# A helical minibinder against a DUF3368 domain-containing protein

The starting design is a 74-residue minibinder that lays three helices against a DUF3368 domain-containing protein.

Target sequence: MSGIVSNATPLIYLAKVGKIDLLRKVFGEVFIPDEVKIEAVDRGKHLGERDAYVIERAIDEGWLKVLSAEIVEVPIKLEPGEAAVLSLAKKLGLREVLMDEVSARVAARLLDLTPRGTVFVLLKALEVKEIDLNGFLEVLNQMIRHGFRLKEEVYVEAVREARRVAAET

Starting binder: MSKKEKDKAQIQKQIELLEDDLENGMFKSKLEKKLGKAVIKTLKKAKKKGATMKQVTKSAKKAQDKVFKAAKKQ

The two are predicted to dock like this:
Amino acid sequence: MSGIVSNATPLIYLAKVGKIDLLRKVFGEVFIPDEVKIEAVDRGKHLGERDAYVIERAIDEGWLKVLSAEIVEVPIKLEPGEAAVLSLAKKLGLREVLMDEVSARVAARLLDLTPRGTVFVLLKALEVKEIDLNGFLEVLNQMIRHGFRLKEEVYVEAVREARRVAAET
Amino acid sequence: MSKKEKDKAQIQKQIELLEDDLENGMFKSKLEKKLGKAVIKTLKKAKKKGATMKQVTKSAKKAQDKVFKAAKKQ
């Protein structure tokens, strides 16, 4: 099976900057558990967040799919949506998960899953030429303006990697 | 296989996965490394005691809290 299971944060910030379609273009199908849909769509609509409607449209278009899974236990404190993402990935036999939070990333490793951050989506989009280097920088900076948290050293390394990827393509 | 043997095997697999990740530089940040190391230490202690998966989970969550609390003080 191909595709990736995603936490709410990548959906929300890509939606806020009008680039949620990068997920479809990079991964084809994206899967989310019910808990992530509740957080990103139902709660977001209740709070008046415009990105919730963008995410809902991705579901209606059929490439963002909502599924359920029985929760697996890990020796790490996780938010309900994070536990559900990891559980769904195990159920579907998918090895990659889109998760940005430190605890979630370590928990993914405990389950023999590969955690990918939201920046990875942008790097893959650059690699497959869906965006160019200027596009990468603009999207990343817009996400940060909307509240996406990125440590300075991670930002510097992300830009360095983007320059390397752009030079190779 | 008994539940105790299953728990010990699961704990050992989790130790191996995290140690391999640490050795191969798979943790991207200092906080991620500190959490990984703290979880490994907790798992190793639990394996020696013959702890259940429930007991190790409680201990690991306490270790996680300590790591994040220390990071906030910096």
């Amino acid at each position: 099976m191909s595709g990736i299971v995603s936490n709410a944060t990548p959906l929300i910030y890509l939606a806020k900057v009008g680039k949620i379609d990068l997920l479809r273009k990079v991964f084809g199908e994206v899967f989310i558990p019910d808990e992530v849909k509740i957080e990103a769509v139902d709660r977001g609509k209740h709070l008046g967040e415009r990105d919730a409607y963008v995410i809902e449209r991705a579901i209606d278009e059929g490439w963002l799919k909502v599924l359920s899974a029985e929760i697996v236990e890990v020796p790490i404190k996780l938010e309900p949506g994070e536990a559900a993402v990891l559980s769904l990935a195990k159920k579907l036999g998918l090895r990659e998960v889109l998760m940005d939070e430190v605890s979630a990333r370590v928990a993914a490793r405990l389950l023999d899953l590969t955690p990918r951050g939201t920046v990875f989506v942008l790097l893959k989009a650059l690699e497959v030429k869906e965006i160019d280097l200027n596009g990468f920088l603009e999207v990343l900076n817009q996400m940060i303006r909307h509240g996406f948290r990125l440590k300075e050293e991670v930002y510097v390394e992300a830009v360095r990697e983007a320059r390397r990827v752009a030079a190779e393509t | 296989m008994s539940k105790k043997e299953k728990d010990k095997a699961q704990i050992q697999k989790q130790i191996e996965l995290l140690e391999d990740d640490l050795e191969n530089g798979m943790f991207k940040s200092k906080l991620e490394k500190k959490l990984g190391k703290a979880v490994i230490k907790t798992l190793k202690k639990a394996k020696k005691k013959g702890a259940t998966m429930k007991q190790v989970t409680k201990s690991a969550k306490k270790a996680q809290d300590k790591v994040f609390k220390a990071a906030k003080k910096q």

Binder helices 1 and 2 cover a target helix carrying V102, R105, V106, R109 and L110, with salt bridges from binder D21 to target R109 and from binder E32 to target R105. Helix 3 follows the target's P75–I76–K77 loop and reaches target S103.

All structures and binding outcomes here are computed, not measured. Each step mutates the parent sequence, meaning the best binder up to that point.

## 1. L18K and D21G

Assuming the binder acquires L18K and D21G, the complex is predicted to be far less stable. In the parent, helix 1 sets L18 against target R109 and L110, while D21 pairs with R109. The variant has no reliable pose. Putting a positive charge near the arginine while removing its acidic partner is a plausible cause, though the two effects cannot be separated.

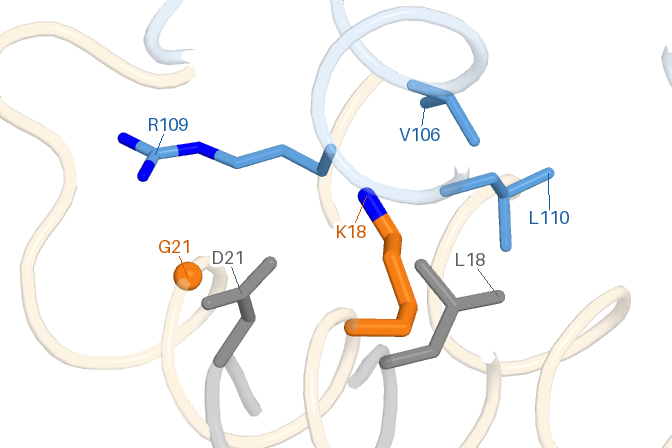
L18K and D21G beside target V106, R109 and L110, with old side chains gray, new ones orange and target residues blue. Throughout, dashed lines are the polar contacts of just the one model drawn; the text counts only contacts that most of the models share.

## 2. Q14Y and F68K

Predicted affinity for the Q14Y/F68K variant goes up. In helix 1, Y14 keeps the glutamine's contacts with target P75 and L110, offering them a broader nonpolar face. In helix 3, F68 lies against target V102 and S103, whereas K68 forms a salt bridge with target E101 and a hydrogen bond to S103. Either mutation could explain the gain, and both enter the parent sequence.

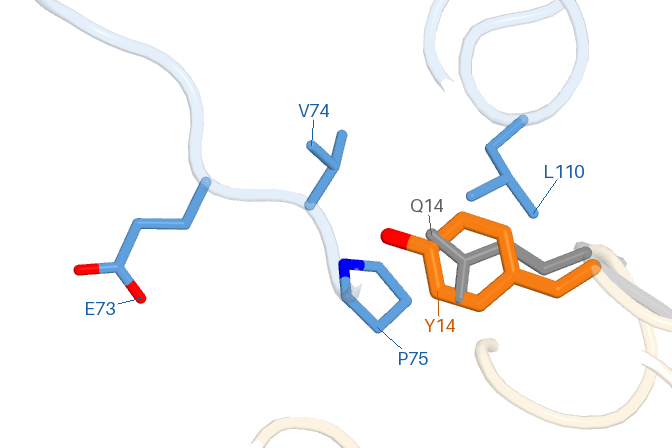
Q14Y beside target P75 and L110.

## 3. Y14M

Against the target, Y14M makes for an essentially unchanged binder in the prediction. Methionine touches target P75 and L110 just as tyrosine does, and binder V39 regains a contact with L110. An aromatic ring therefore seems optional here. The parent keeps Y14.

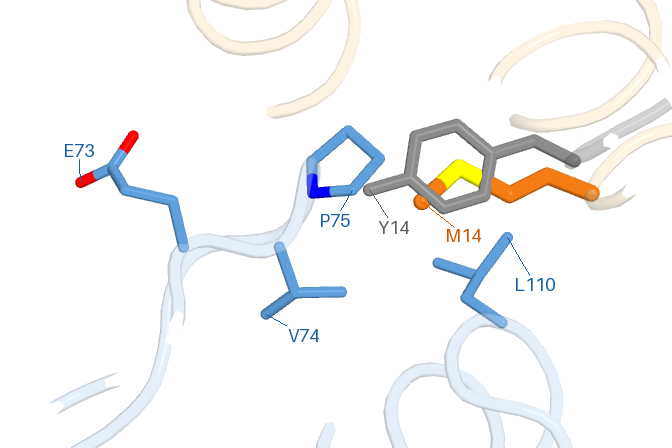
Y14M next to target P75 and L110.

## 4. L17F and K61I

The binder is altered by L17F and K61I, and its modelled grip loosens sharply. In helix 1, L17 rests on target D112, but F17 only grazes that residue, R109 and L110. In helix 3, I61 keeps the lysine's contact with target K77 and loses I76, perhaps because the branched side chain reaches less far. Either mutation may be responsible, and both are dropped.

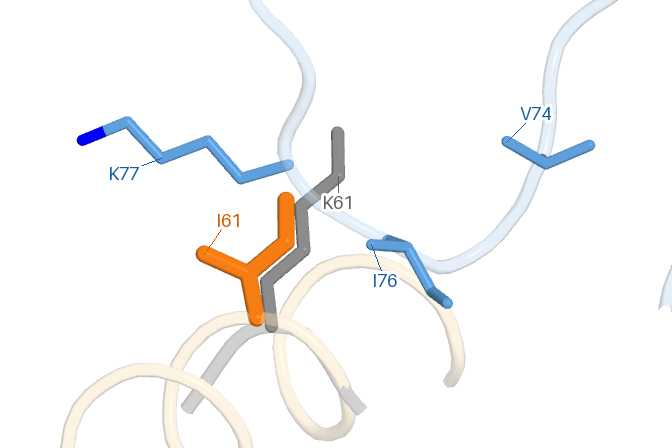
K61I beside target V74, I76 and K77.

## 5. K30A

For K30A, the computed call is no real difference. This helix 2 residue hydrogen-bonds to target E153 through its backbone, which alanine does equally well. The lysine side chain appears to add little in this parent, which stays as it is.

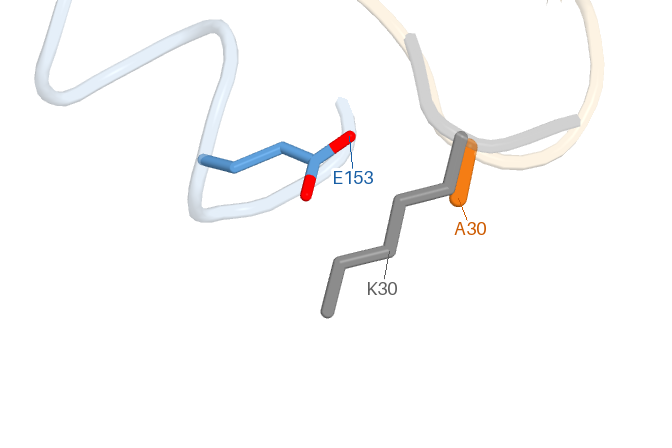
K30A beside target E153.

## 6. L31Y

Frankly, the L31Y mutant looks like a large setback in predicted binding. Helix 2 still meets target V102 through position 31, but binder L35 loses V102, and binder K68 loses its bonds to target E101 and S103. The longer, rigid tyrosine may disturb how the neighbouring side chains seat. L31 stays.

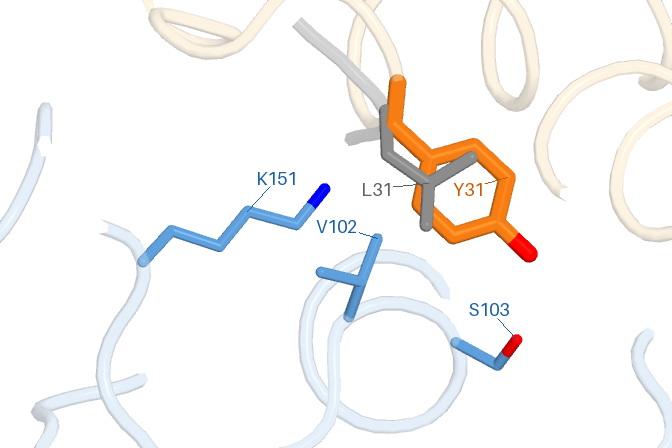
L31Y among target V102, S103 and K151.

## 7. Y14F and E32M

With Y14F and E32M, the complex is expected to be much less stable. F14 preserves the contacts with target P75 and L110. In helix 2, M32 still touches target V102 and R105 and adds V106, but cannot form the glutamate's salt bridge to R105. Since position 14 tolerates methionine, the lost charge is the likelier cause. Neither mutation is kept.

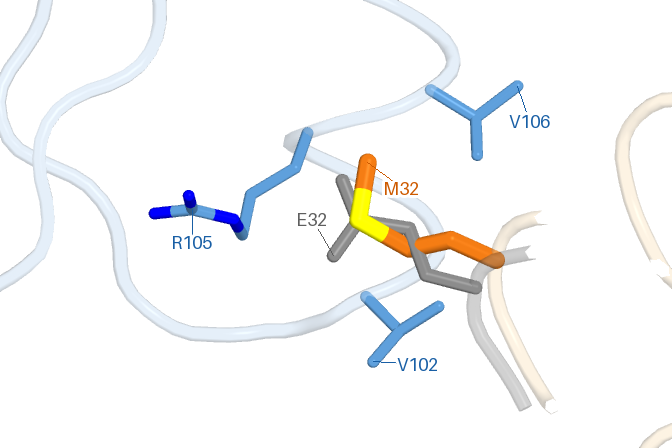
E32M beside target V102, R105 and V106.

## 8. F27W and Q64L

Predicted affinity for the F27W/Q64L variant goes down. Binder loop residue 27 is marginal in both forms, brushing target V106 and R109 before and R105 after. In helix 3, Q64 hydrogen-bonds to target S103 and the K77 backbone, whereas L64 only touches I76. Binder L35 and A60 also lose contacts. The missing hydrogen bonds offer a reasonable explanation, although F27W may contribute. The parent is unchanged.

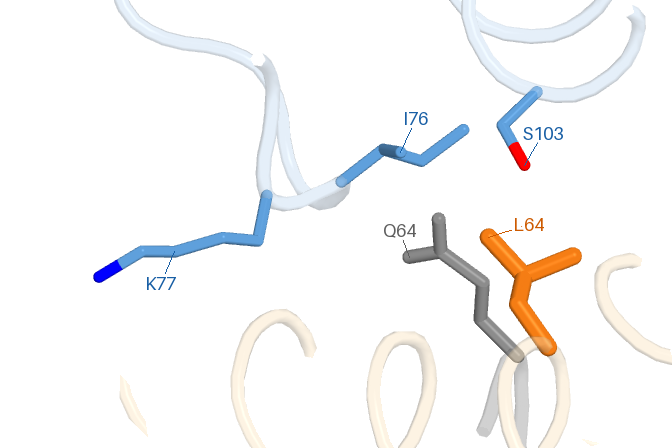
Q64L beside target I76, K77 and S103.

## 9. Y14Q and L18Q

Against the target, Y14Q with L18Q makes for a far worse predicted binder, with no dependable placement. In the parent, Y14 covers target P75 and L110, and L18 also lies on L110. The starting design docks with Q14, so suspicion falls on L18Q, or on making both residues polar beside this hydrophobic patch. Both are discarded.

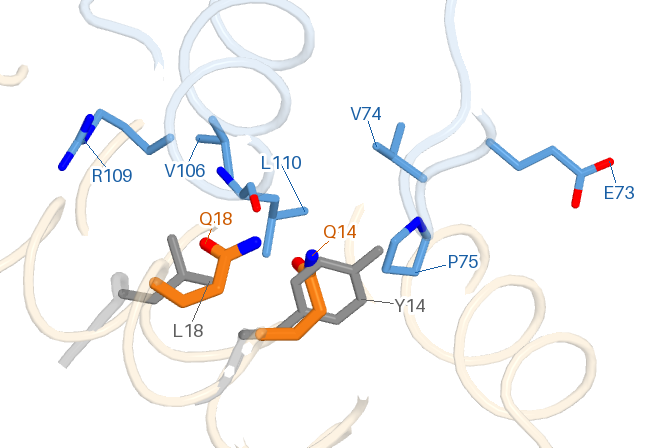
Y14Q and L18Q laid onto the parent's pose, near target P75, V106, R109 and L110.

## 10. M26S and K61F

The binder takes on M26S and K61F, and its computed grip tightens. In the loop, M26 only skims target R109, while S26 hydrogen-bonds to it through the backbone. F61 keeps the lysine's contacts with target I76 and K77 and adds P75. A flat ring plausibly suits this loop, and the swap removes a positive charge beside K77. The credit cannot be divided, and both mutations join the parent sequence.

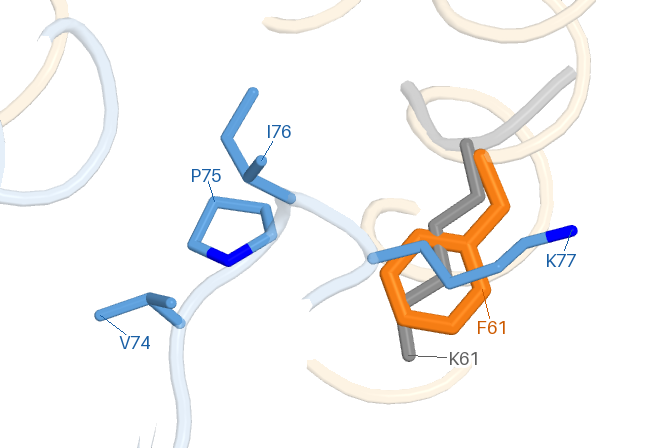
K61F along target V74, P75, I76 and K77.

## 11. A60L

For A60L, the predicted verdict is better. Both residues contact target P75 from helix 3, but leucine probably fills the space beside the proline more completely. Further away, binder S26 gains another hydrogen bond to target R109, binder E32 gains a salt bridge to it, and binder K30 settles against target E153. A60L is carried forward.

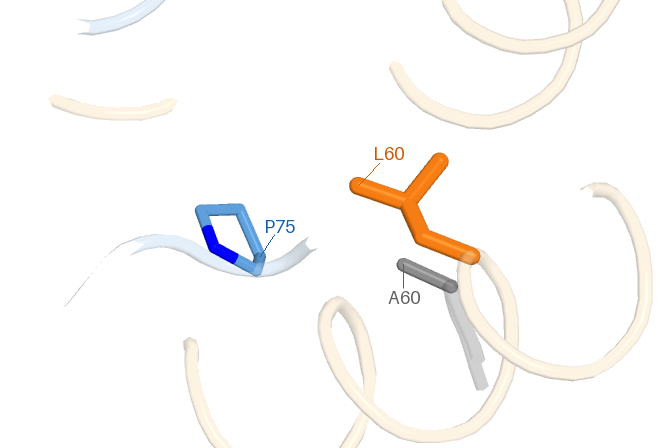
A60L beside target P75.

## 12. S26D and L60E

The S26D/L60E mutant looks like a major step backward in modelled binding. D26 loses the serine's hydrogen bonds to target R109 and finds no lasting partner, despite its complementary charge. E60 still touches target P75 but puts a carboxylate against a nonpolar ring, which is probably costly. The pose shifts, pulling binder L18 and F27 off R109 and binder F61 off P75. Neither mutation is adopted.

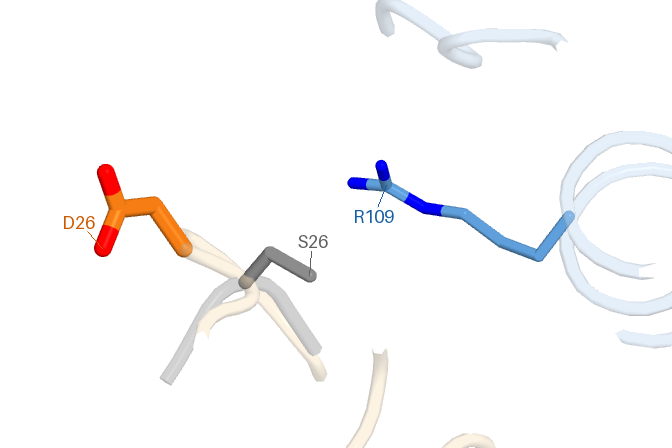
S26D near target R109.

## 13. K28L

Assuming the binder acquires K28L, the complex should be about as stable as before, according to the prediction. This loop position makes only glancing contacts, with target R105 and V154 as lysine and also with R109 and E157 as leucine. Binder F27 gains contacts with target L123 and V154, while binder S26 loses its bonds to R109. These changes may offset each other. K28 remains.

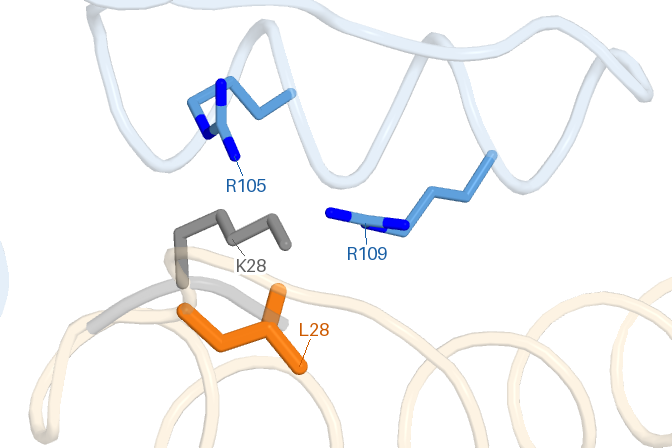
K28L near target R105 and R109.

## 14. E32V

Predicted affinity for the E32V variant falls. The parent's glutamate lies against target V102 and forms salt bridges with R105 and R109, whereas valine keeps only V102. Binder S26 and F27 also let go of R109. Together with step 7, this suggests that hydrophobic contact cannot replace an acid between these arginines. E32 is retained.

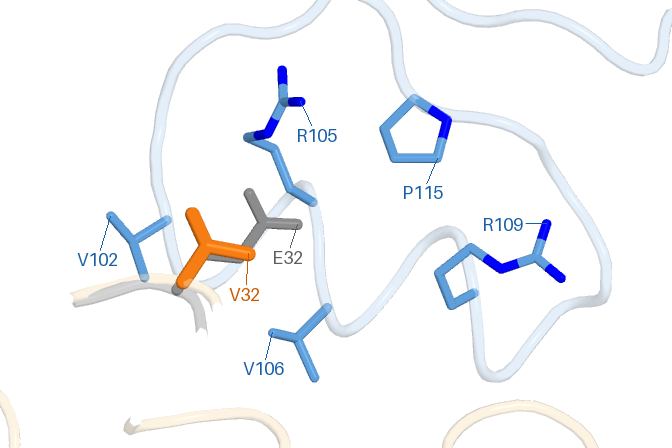
E32V among target V102, R105, V106 and R109.

## 15. T57S and L60F

Against the target, T57S with L60F is predicted to make a much poorer binder. Both helix 3 positions still touch target P75, and F60 adds I76, while binder S26 loses a hydrogen bond to target R109. These contacts do not explain so large a drop. The ring may crowd the site, or the threonine's methyl group may matter. The parent keeps T57 and L60.

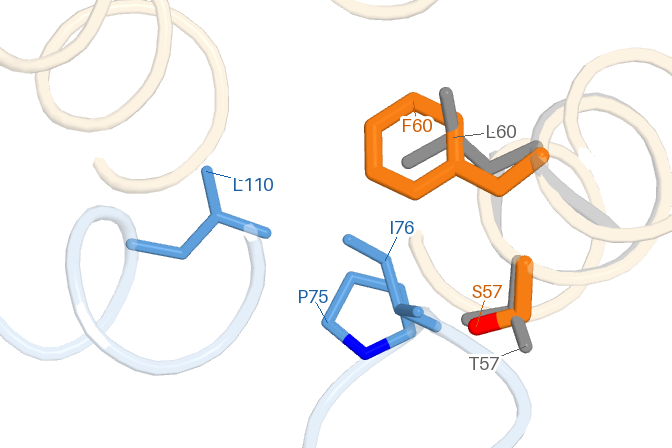
T57S and L60F beside target P75, I76 and L110.

## 16. F61W and Q64W

The binder is changed by F61W and Q64W, and its expected hold weakens greatly. Where F61 spans target P75, I76 and K77, W61 touches only K77. W64 trades the glutamine's hydrogen bonds to target K77 and S103 for contact with V102, S103 and V106. Tryptophans a helical turn apart may be too bulky to follow the loop. Both are rejected.

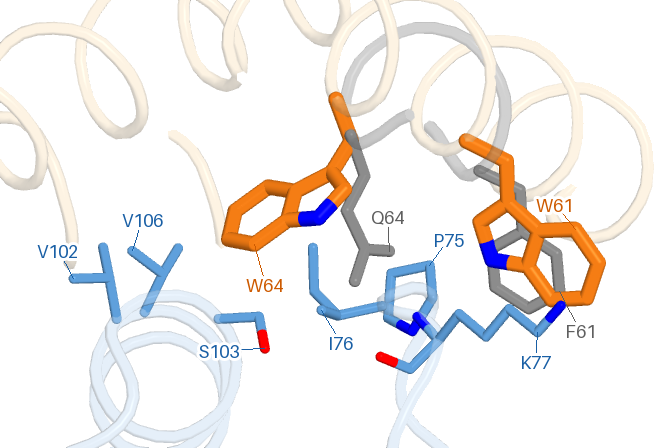
F61W and Q64W near target P75, I76, K77, V102, S103 and V106.

## 17. S26Q

For S26Q, the modelled call is little or no difference. Glutamine makes no persistent target contact, so the serine's hydrogen bonds to target R109 disappear. Binder L18, F27 and E32 also lose their links to R109. These interactions therefore seem dispensable, which points toward K61F for the gain in step 10 and L60E for the loss in step 12, without proving either. S26 stays.

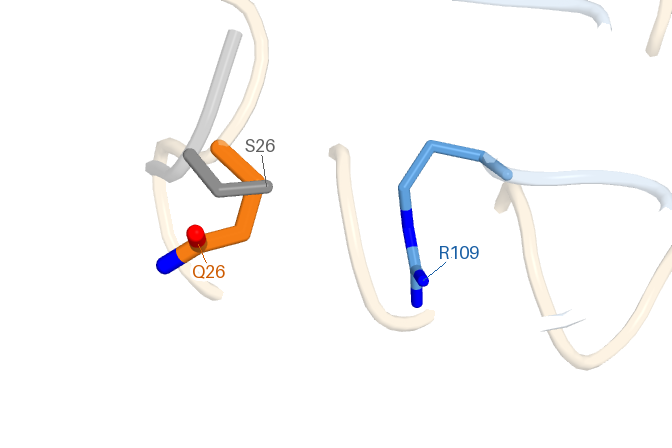
S26Q near target R109.

## 18. L18N and F61Y

The L18N/F61Y mutant looks like a step backward in predicted affinity. Y61 retains the phenylalanine's contacts with target P75, I76 and K77. N18 gives up the leucine's hold on target R109 and L110 and only brushes V106 and L110, while binder S26 and F27 also leave R109. L18N is the likelier cause, in line with the other polar replacements there, though it never appears alone. Neither mutation is kept.

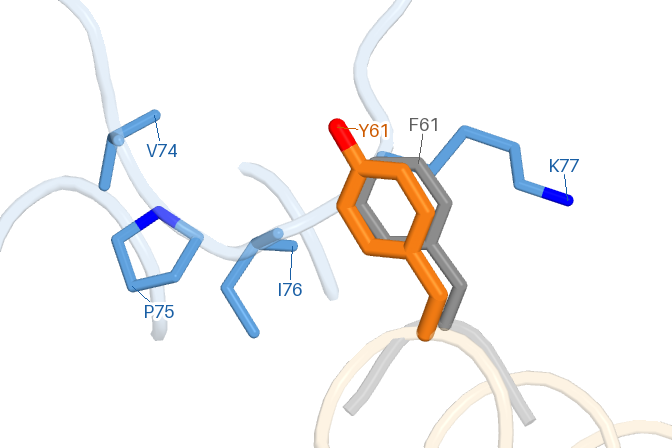
F61Y along target V74, P75, I76 and K77.

## The best design and what the target wants

The best design comes from step 11 and carries Q14Y, M26S, A60L, K61F and F68K. It is predicted to bind far better than the starting design, with a confidently modelled interface.

Final binder: MSKKEKDKAQIQKYIELLEDDLENGSFKSKLEKKLGKAVIKTLKKAKKKGATMKQVTKSLFKAQDKVKKAAKKQ

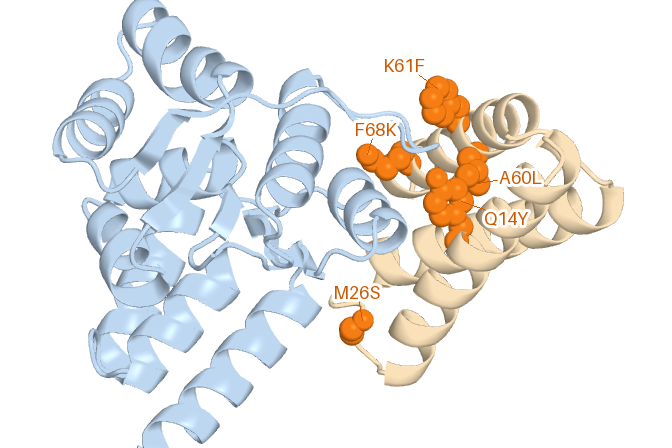
The final complex, with the target pale blue, the binder pale orange and side chains that differ from the start as orange spheres.

The predictions favor well-fitted nonpolar side chains over the target's hydrophobic patches. Binder Y14, L60 and F61 gather around target P75, with T57 alongside, and methionine serves about as well at position 14. Binder L18 covers target L110, while binder L31 and L35 cover V102.

Around those patches, the predictions favor matched polar partners. Binder E32 pairs with target R105, and binder D21 with R109, although D21 is never tested alone. Binder Q64 hydrogen-bonds to target S103 and the K77 backbone, and binder K68 pairs with target E101. Binder positions 26, 28 and 30 each accept a substitution with little predicted effect.

The predictions argue against polar residues at binder position 18, uncharged hydrophobic ones at 32, an acid at 60 and hydrophobic replacements for Q64. Extra bulk is also risky, as variants with larger aromatics at 17, 31, 60 or 61 all fare worse. Apart from L31Y and E32V, these warnings rest on paired mutations, so the blame on any one residue remains an inference.